# Swapping antibody side chains against an Azospirillum MaoC-like protein

The target is the N-terminal of MaoC-like dehydratase domain-containing protein from Azospirillum, possibly just one domain of it.

Target sequence: MHLFDTLREGAAFGAQELHLSDALMERWTSLYPDDPPDGRMPAGMIAVASMRAYSSLVVPRPPGNIHGSQRYEMLRRPVVGERLTTRIACAGKELKRDRRWVHFDTETVGEDGTPCFRGRMTILWAA

Starting antibody Fv, with heavy (HC) and light (LC) chains each numbered sequentially: VH: EVQLVESGGGLVQPGGSLRLSCAASGYTFTSYAMNWVRQAPGKGLEWVGMIRPKYGLTRYNQKFKDRFTISVDKSKNTLYLQMNSLRAEDTAVYYCAREGDDDDANVLAYWGQGTLVTVSS VL: DIQMTQSPSSLSASVGDRVTITCRASKTIKNYVAWYQQKPGKAPKLLIYSASTLYSGVPSRFSGSGSGTDFTLTISSLQPEDFATYYCQQTYLTVSTFGQGTKVEIK

Backbone model:
């Protein structure tokens, strides 16, 4: 269980692959027709890829966590067909007004290992 | 049934140009990456490049990048390979191939029968 | 820039033999390997993808194994229709590469 007291700045939680397949692009377009791929990773999918890494790698988590914010730095927009790798690590934690805040950094790289985008997510940690 | 039929091969002099075609049927043409692979007589398979027809996105084996161009005509469900500045070592059977479904991307699940290009003076 | 080195270049075998073909990648490619069979005058035919997943319609005597850099195609009991050339392919990168091939001949 990743509790606030046991989380450590710099702790790494592994990596998750995401293939930007034509099938995935087709499914995304049917769900979100206003966010088409246009040959590149859809804008909304950037956030989803980062959230999927958090959800699958930072486990187990206490129930009742609340997502506070998310920010991204775009370096290179991934293209359809690429196989991406997202890594997530604890960037820090803070106790503010009796609320437990945990910060995670994500980095998503392309198949050639070059960075595509980086993210910072901030989560209100229940325990 | 997925079918791929290459055409346009033949005899060409060194320095010449040739455009190969691959007629595709039996599937939604714009939903899958298409590839060119060649095989010189008695030799192994060599990947030439690919295109994603929906977006026009191409990737090439660096060996061919300056001389070969991959394109599509979506209205005809046809893949093309434009070969320029041909050399004797470009003599080969040229196959078109379609990527597989789902998680077997970059895997070449469907192949045409090939078309022979002979570069000779 | 990932090279695939296939061995042996050729082998002779009898019907019923167990045949093993190996393929080595110059860098780790996890399980992203495909195997193809090609008979003279014909296009290649996909046998195995993701190192060990048998493609639809391929006989169960074909199997694949390996991860990282070392991969194996095995034919458990060679049949007359299996005399062909076999190729491995790395499918890890979009810029794909094939091994040089292994010719399986009748002894």
């Amino acid at each position: 269980m990743h509790l606030f007291d046991t989380l450590r700045e710099g702790a790494a939680f592994g990596a998750q692959e995401l293939h930007l397949s034509d099938a995935l692009m087709e499914r995304w377009t049917s769900l979100y027709p206003d966010d088409p791929p246009d040959g590149r990773m859809p804008a909304g999918m950037i956030a989803v890829a980062s959230m999927r890494a958090y959800s699958s790698l930072v486990v187990p988590r206490p129930p009742g966590n609340i997502h506070g914010s998310q920010r991204y730095e775009m370096l290179r927009r991934p293209v359809v067909g690429e196989r991406l790798t997202t890594r997530i690590a604890c960037a820090g934690k803070e106790l503010k007004r009796d609320r437990r805040w945990v910060h995670f950094d994500t980095e998503t790289v392309g198949e050639d290992g070059t960075p595509c985008f980086r993210g910072r997510m901030t989560i209100l940690w229940a325990a | 049934e997925v079918q791929l039929v290459e055409s346009g091969g033949g005899l060409v002099q060194p320095g010449g140009s040739l455009r190969l075609s691959c007629a595709a049927s039996g599937y939604t043409f714009t939903s899958y990456a298409m590839n060119w692979v060649r095989q010189a007589p008695g030799k192994g398979l060599e990947w030439v490049g690919m295109i994603r027809p929906k977006y026009g996105l191409t990737r090439y084996n660096q060996k061919f990048k300056d001389r070969f161009t991959i394109s599509v005509d979506k209205s005809k469900n046809t893949l093309y390979l434009q070969m320029n500045s041909l050399r004797a070592e470009d003599t080969a059977v040229y196959y078109c191939a379609r990527e597989g479904d789902d998680d077997d991307a970059n895997v070449l699940a469907y192949w045409g029968q090939g078309t022979l290009v002979t570069v000779s003076s | 820039d990932i090279q695939m080195t296939q061995s042996p270049s050729s082998l002779s075998a009898s019907v019923g033999d167990r045949v093993t073909i190996t393929c080595r990648a110059s860098k780790t490619i996890k399980n992203y390997v495909a195997w193809y069979q090609q008979k003279p005058g014909k296009a290649p035919k996909l046998l195995i993808y993701s190192a060990s997943t048998l493609y639809s319609g391929v006989p169960s005597r074909f199997s694949g194994s390996g991860s990282g850099t070392d991969f194996t195609l095995t034919i458990s009991s060679l049949q007359p229709e299996d005399f062909a050339t076999y190729y491995c392919q790395q499918t890890y990168l979009t810029v794909s590469t094939f091994g040089q091939g292994t010719k399986v001949e009748i002894k």

All structures and binding effects here were computed, and none is a laboratory measurement.

## 1. HC Y32H

HC Y32, in CDR-H1, only grazed D22 in a target helix. The histidine variant came out ahead in the prediction and became the reference.

Histidine stayed just as marginal, but CDR-H3 gained contacts: HC D103 made a backbone hydrogen bond with target H19, and HC D104 a salt bridge with target R83. The smaller ring may have helped indirectly, by letting that loop settle.

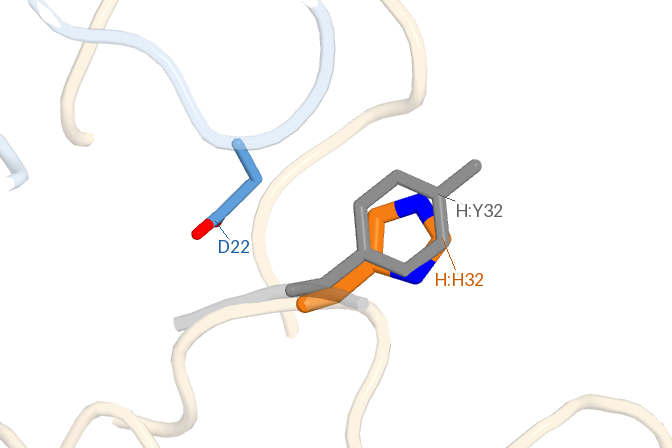
HC Y32H beside target D22, with the old side chain in gray, the new one in orange and target residues in blue. Here and below, any dashes link polar atoms that lie close in one sampled model; the text goes by what most predictions agree on, which may be fewer bonds.

## 2. HC A33Y + HC R52N + HC Y55T + LC Y92W

In CDR-H2, HC R52 formed a salt bridge with target D22 and lay against V80, while HC Y55 covered target loop residues P37, D38, G39 and V80. HC A33 brushed target D22, and LC Y92 brushed target E17, R83 and E111.

This variant scored far below the reference and could not be placed reliably on the target. Losing a charge pair and an aromatic surface was a plausible cause, though no single swap could be blamed.

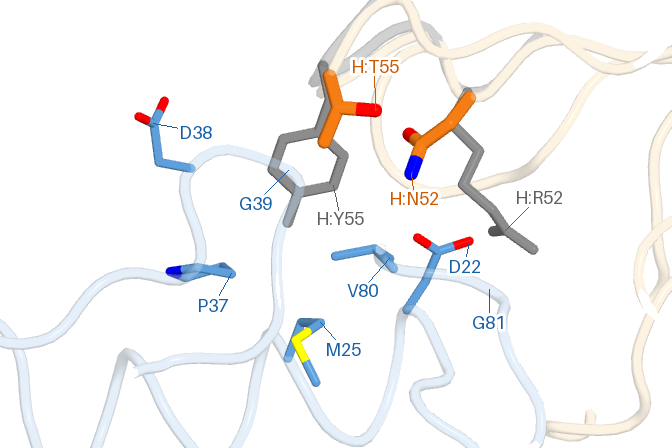
HC Y55T and HC R52N, laid onto the earlier pose near target D22, P37, D38, G39 and V80.

## 3. HC H32Y + LC K30T + LC S52T + LC T94S

LC K30, in CDR-L1, paired with E17 on a target strand. LC T94, in CDR-L3, hydrogen-bonded to E111 in a target loop. HC H32 grazed target D22, and LC S52 had no lasting contact.

The set was predicted to diminish binding sharply, leaving the pose uncertain. It undid the first gain and removed a salt-bridging lysine, but the individual effects could not be separated.

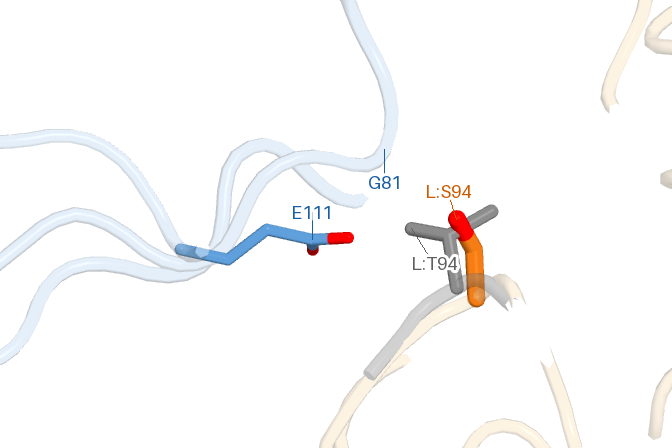
LC T94S, laid onto the earlier pose near target G81 and E111.

## 4. HC Y55G

Here the tyrosine covering target P37, D38, G39 and V80 was swapped alone. Glycine came out far behind in the prediction, with no dependable pose.

A flat ring can rest against proline, valine and exposed backbone. Glycine probably left that patch uncovered and may also have loosened CDR-H2.

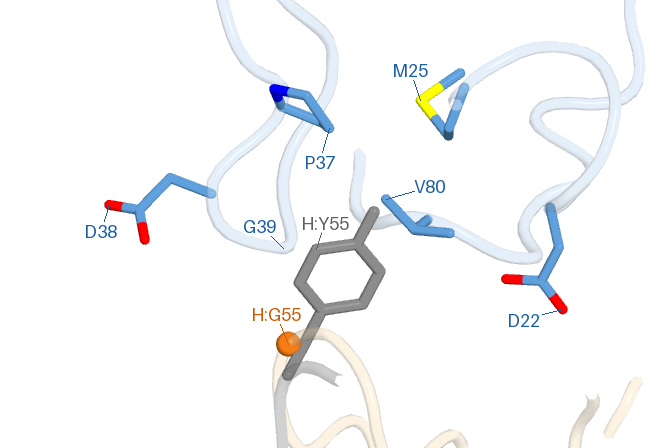
HC Y55G, laid onto the earlier pose near target P37, D38, G39 and V80.

## 5. LC T53N

LC T53, in CDR-L2, had no steady hold on the target. Asparagine scored about level with the reference, which was kept.

It made no steady contact either. The HC D104 salt bridge to target R83 disappeared, as did an unfavorable approach of HC E99 to target D22, so those changes may have offset each other.

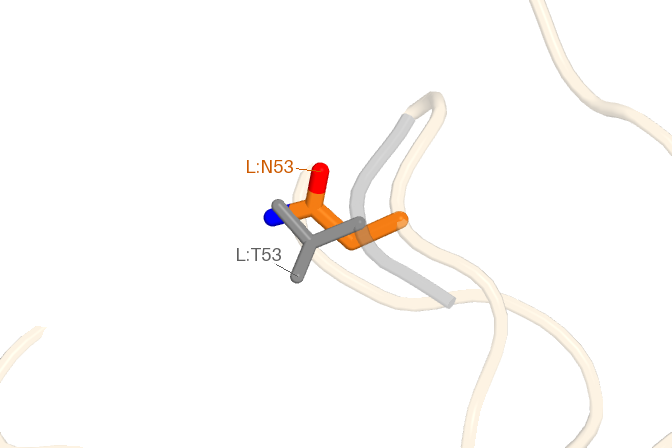
LC T53N, with no target residue close enough to draw.

## 6. HC R52Y

HC R52 supplied a positive partner for target D22 and packed against V80. Tyrosine was expected to hurt badly, and no convincing pose emerged.

The ring offered a packing surface but no charge, suggesting that bulk could not replace the salt bridge.

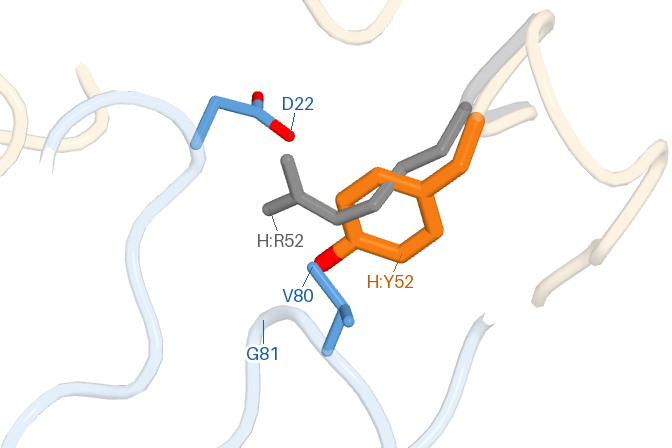
HC R52Y, laid onto the earlier pose near target D22, V80 and G81.

## 7. HC R52A

The same arginine, touching target D22 and V80, was cut back to alanine. This variant scored far below the reference, again without a reliable placement.

With both a large and a small neutral residue faring poorly, the likeliest requirement was a long, positive side chain.

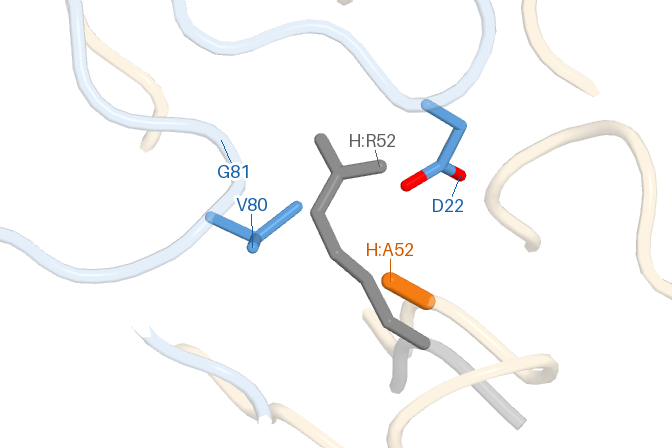
HC R52A near target D22, V80 and G81.

## 8. HC L57F

HC L57, also in CDR-H2, rested against target G39. Phenylalanine was predicted to diminish binding greatly, and the pose became uncertain.

Both residues are hydrophobic, so shape was the likely problem. A rigid ring may not have fitted so close to the target's backbone.

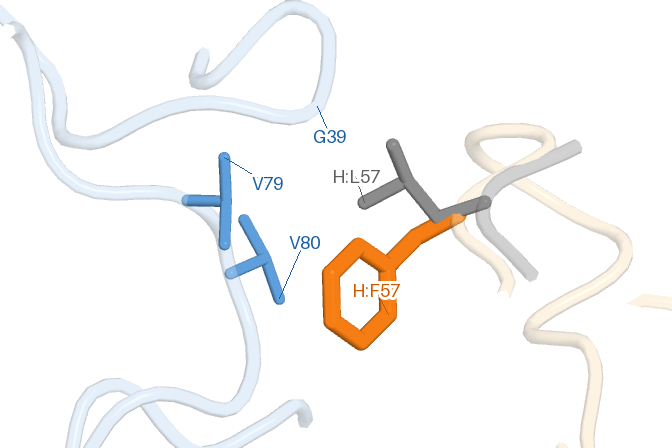
HC L57F near target G39, V79 and V80.

## 9. LC K30H

LC K30 lay along target E17 and formed a salt bridge with it. Histidine came out behind in the prediction, a plain loss though milder than those in CDR-H2.

No trustworthy pose was found. Histidine is shorter than lysine and mostly uncharged at neutral pH, which probably made it a poorer partner for glutamate.

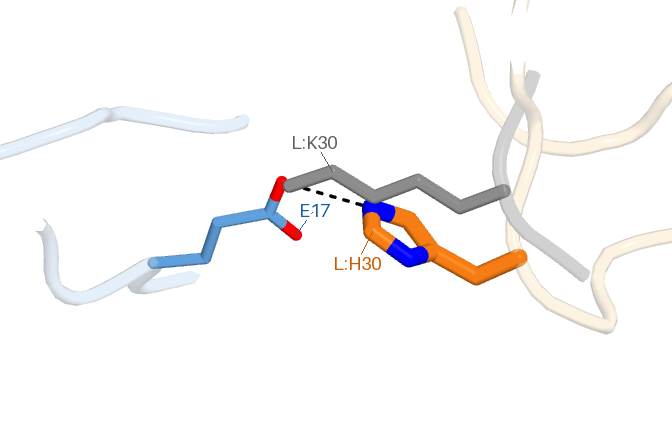
LC K30H beside target E17.

## 10. LC L93I

LC L93, in CDR-L3, leaned on target E111. Isoleucine scored above the reference and replaced it, carrying HC Y32H along.

It packed against the same glutamate, so the contacts did not explain the gain. Branching nearer the backbone might have steadied the loop.

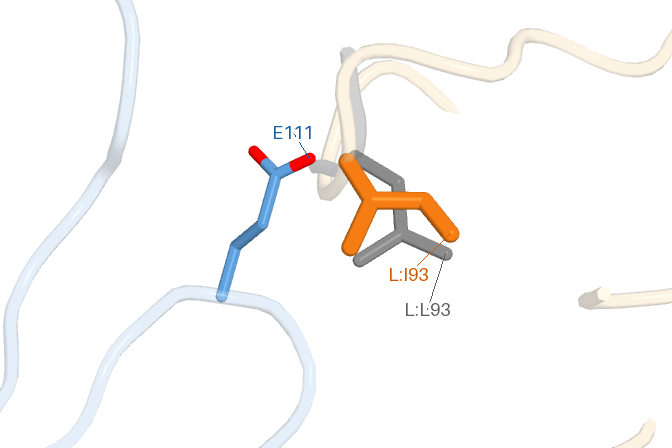
LC L93I beside target E111.

## 11. HC G56I

HC G56 sat between the tyrosine and leucine of CDR-H2 without engaging the target itself. Isoleucine was expected neither to help nor to hurt, and the reference stood.

The new side chain found no partner, although neighboring HC L57 lost a contact with target V79. The position apparently had room to spare.

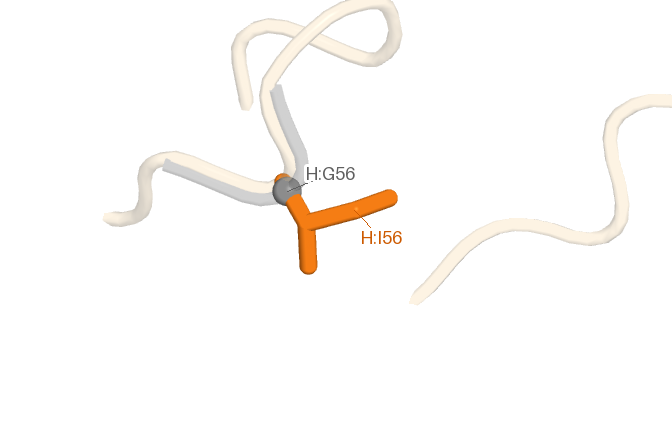
HC G56I, with no target residue close enough to draw.

## 12. HC Y55N + HC D103T + LC K30H + LC Y32K

HC Y55 covered target P37 to G39 and V80, and HC D103 skimmed target H19 and S21. LC K30 paired with target E17, while LC Y32 packed against and hydrogen-bonded to target E17 and R83.

The combination fell far behind in the prediction and had no dependable pose. LC K30H had already cost something alone, as had removing the HC Y55 ring, so both were suspects. The other swaps could not be judged.

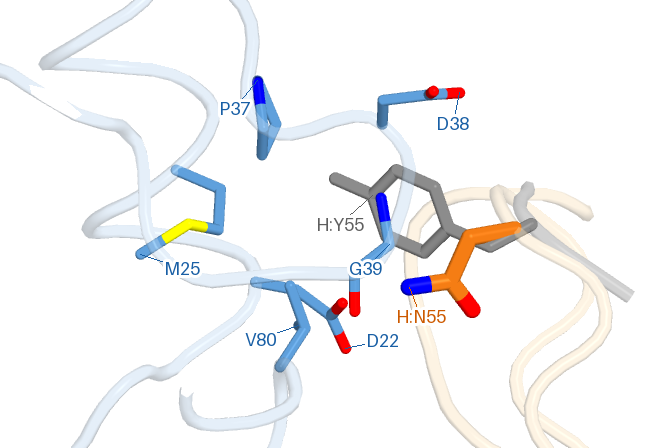
HC Y55N, laid onto the earlier pose near target P37, D38, G39 and V80.

## 13. LC T53N

This swap returned on the reference containing LC I93, where LC T53 still had no steady target contact. The variant scored about the same and was not adopted.

Asparagine again stayed out of the interface, consistent with a position that mattered little to this target.

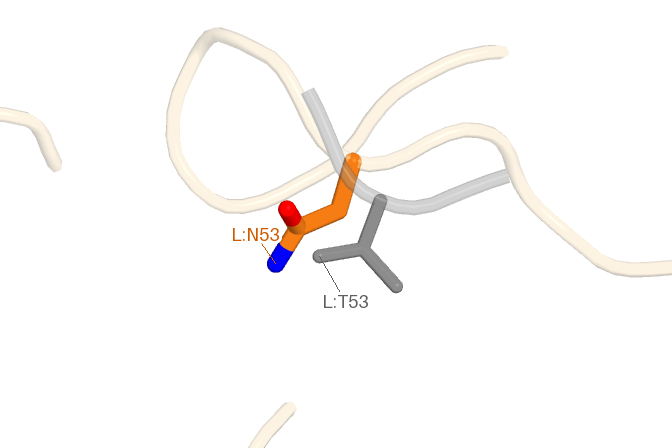
LC T53N, with no target residue near enough to appear.

## 14. HC Y55R

The tyrosine over target P37, D38, G39 and V80 became arginine. The swap was predicted to diminish binding severely, and the antibody could not be placed with confidence.

A positive charge might have seemed a match for target D38. Yet every replacement tried here lacked an aromatic ring and appeared in a much poorer variant, suggesting that this patch favored flat packing.

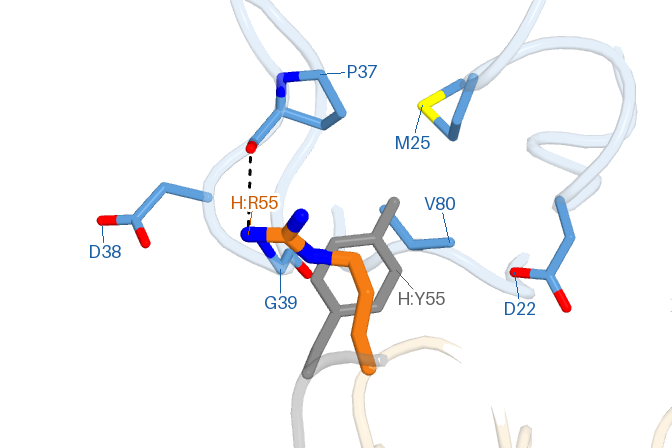
HC Y55R near target P37, D38, G39 and V80.

## 15. HC G56I + HC A105S + LC Y32L + LC V95L

HC A105, in CDR-H3, packed against target H19. LC Y32, in CDR-L1, packed against and hydrogen-bonded to target E17 and R83. HC G56 and LC V95 had no steady contacts.

Together, the swaps were predicted to boost binding, and this variant became the reference.

The new residues touched little: LC L32 grazed target R83, LC L95 grazed target E111, and HC I56 and S105 had no steady partners. LC T91 also lost its backbone hydrogen bond with target R83.

The gains lay elsewhere. HC D103 hydrogen-bonded to target S21 and the backbone of A23, HC L57 packed against target V80, and HC E99 no longer crowded the like-charged target D22. The loops may have settled into a better fit, but no one swap could take credit. HC G56I alone had been neutral.

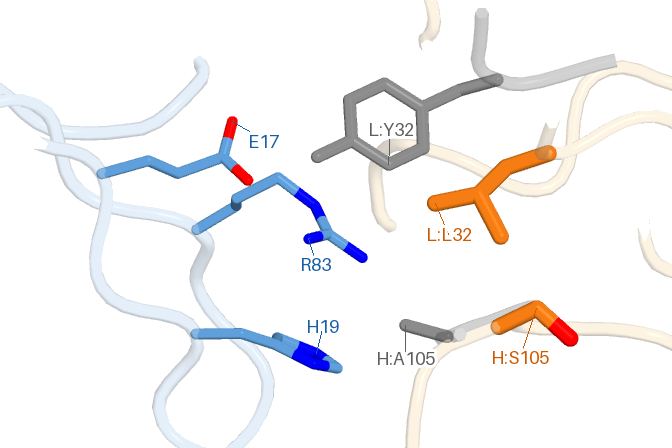
LC Y32L and HC A105S near target E17, H19 and R83.

## The best design

Variant 15 was the best overall, scoring far above the start with a confidently predicted interface. It carried HC Y32H + HC G56I + HC A105S + LC Y32L + LC L93I + LC V95L.

Final sequence: VH: EVQLVESGGGLVQPGGSLRLSCAASGYTFTSHAMNWVRQAPGKGLEWVGMIRPKYILTRYNQKFKDRFTISVDKSKNTLYLQMNSLRAEDTAVYYCAREGDDDDSNVLAYWGQGTLVTVSS VL: DIQMTQSPSSLSASVGDRVTITCRASKTIKNLVAWYQQKPGKAPKLLIYSASTLYSGVPSRFSGSGSGTDFTLTISSLQPEDFATYYCQQTYITLSTFGQGTKVEIK

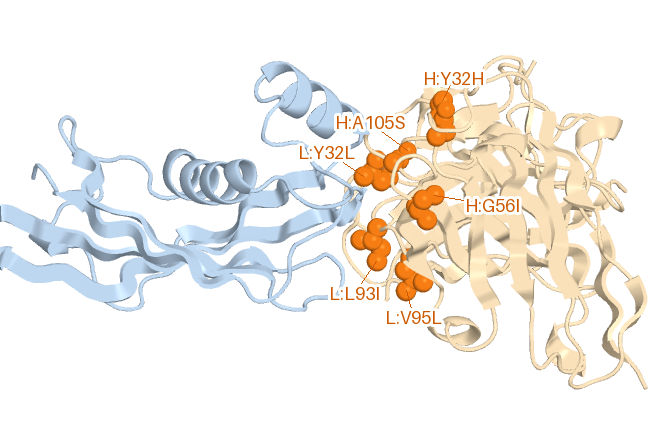
The final complex, with the target in pale blue, the binder in pale orange and side chains that differ from the start as orange spheres.

## What this target wants

The predictions favor an intact CDR-H2: arginine at HC 52 for target D22, tyrosine at HC 55 over target P37 to G39 and V80, and leucine at HC 57 against target V79 and V80. They also favor lysine at LC 30 for target E17 and isoleucine at LC 93 against target E111.

Other modelled contacts were never tested by single swaps. HC D103 hydrogen-bonded along target S21 to A23, and HC D104 engaged target H19 and R83. LC Y92 met target E17 and R83, while HC R59 and LC T94 held target E111 through a salt bridge and hydrogen bonds.

The predictions argue against removing the charge at HC 52 or LC 30, losing the ring at HC 55, or adding one at HC 57. The gains came from swaps around those anchors, often alongside new CDR-H3 contacts.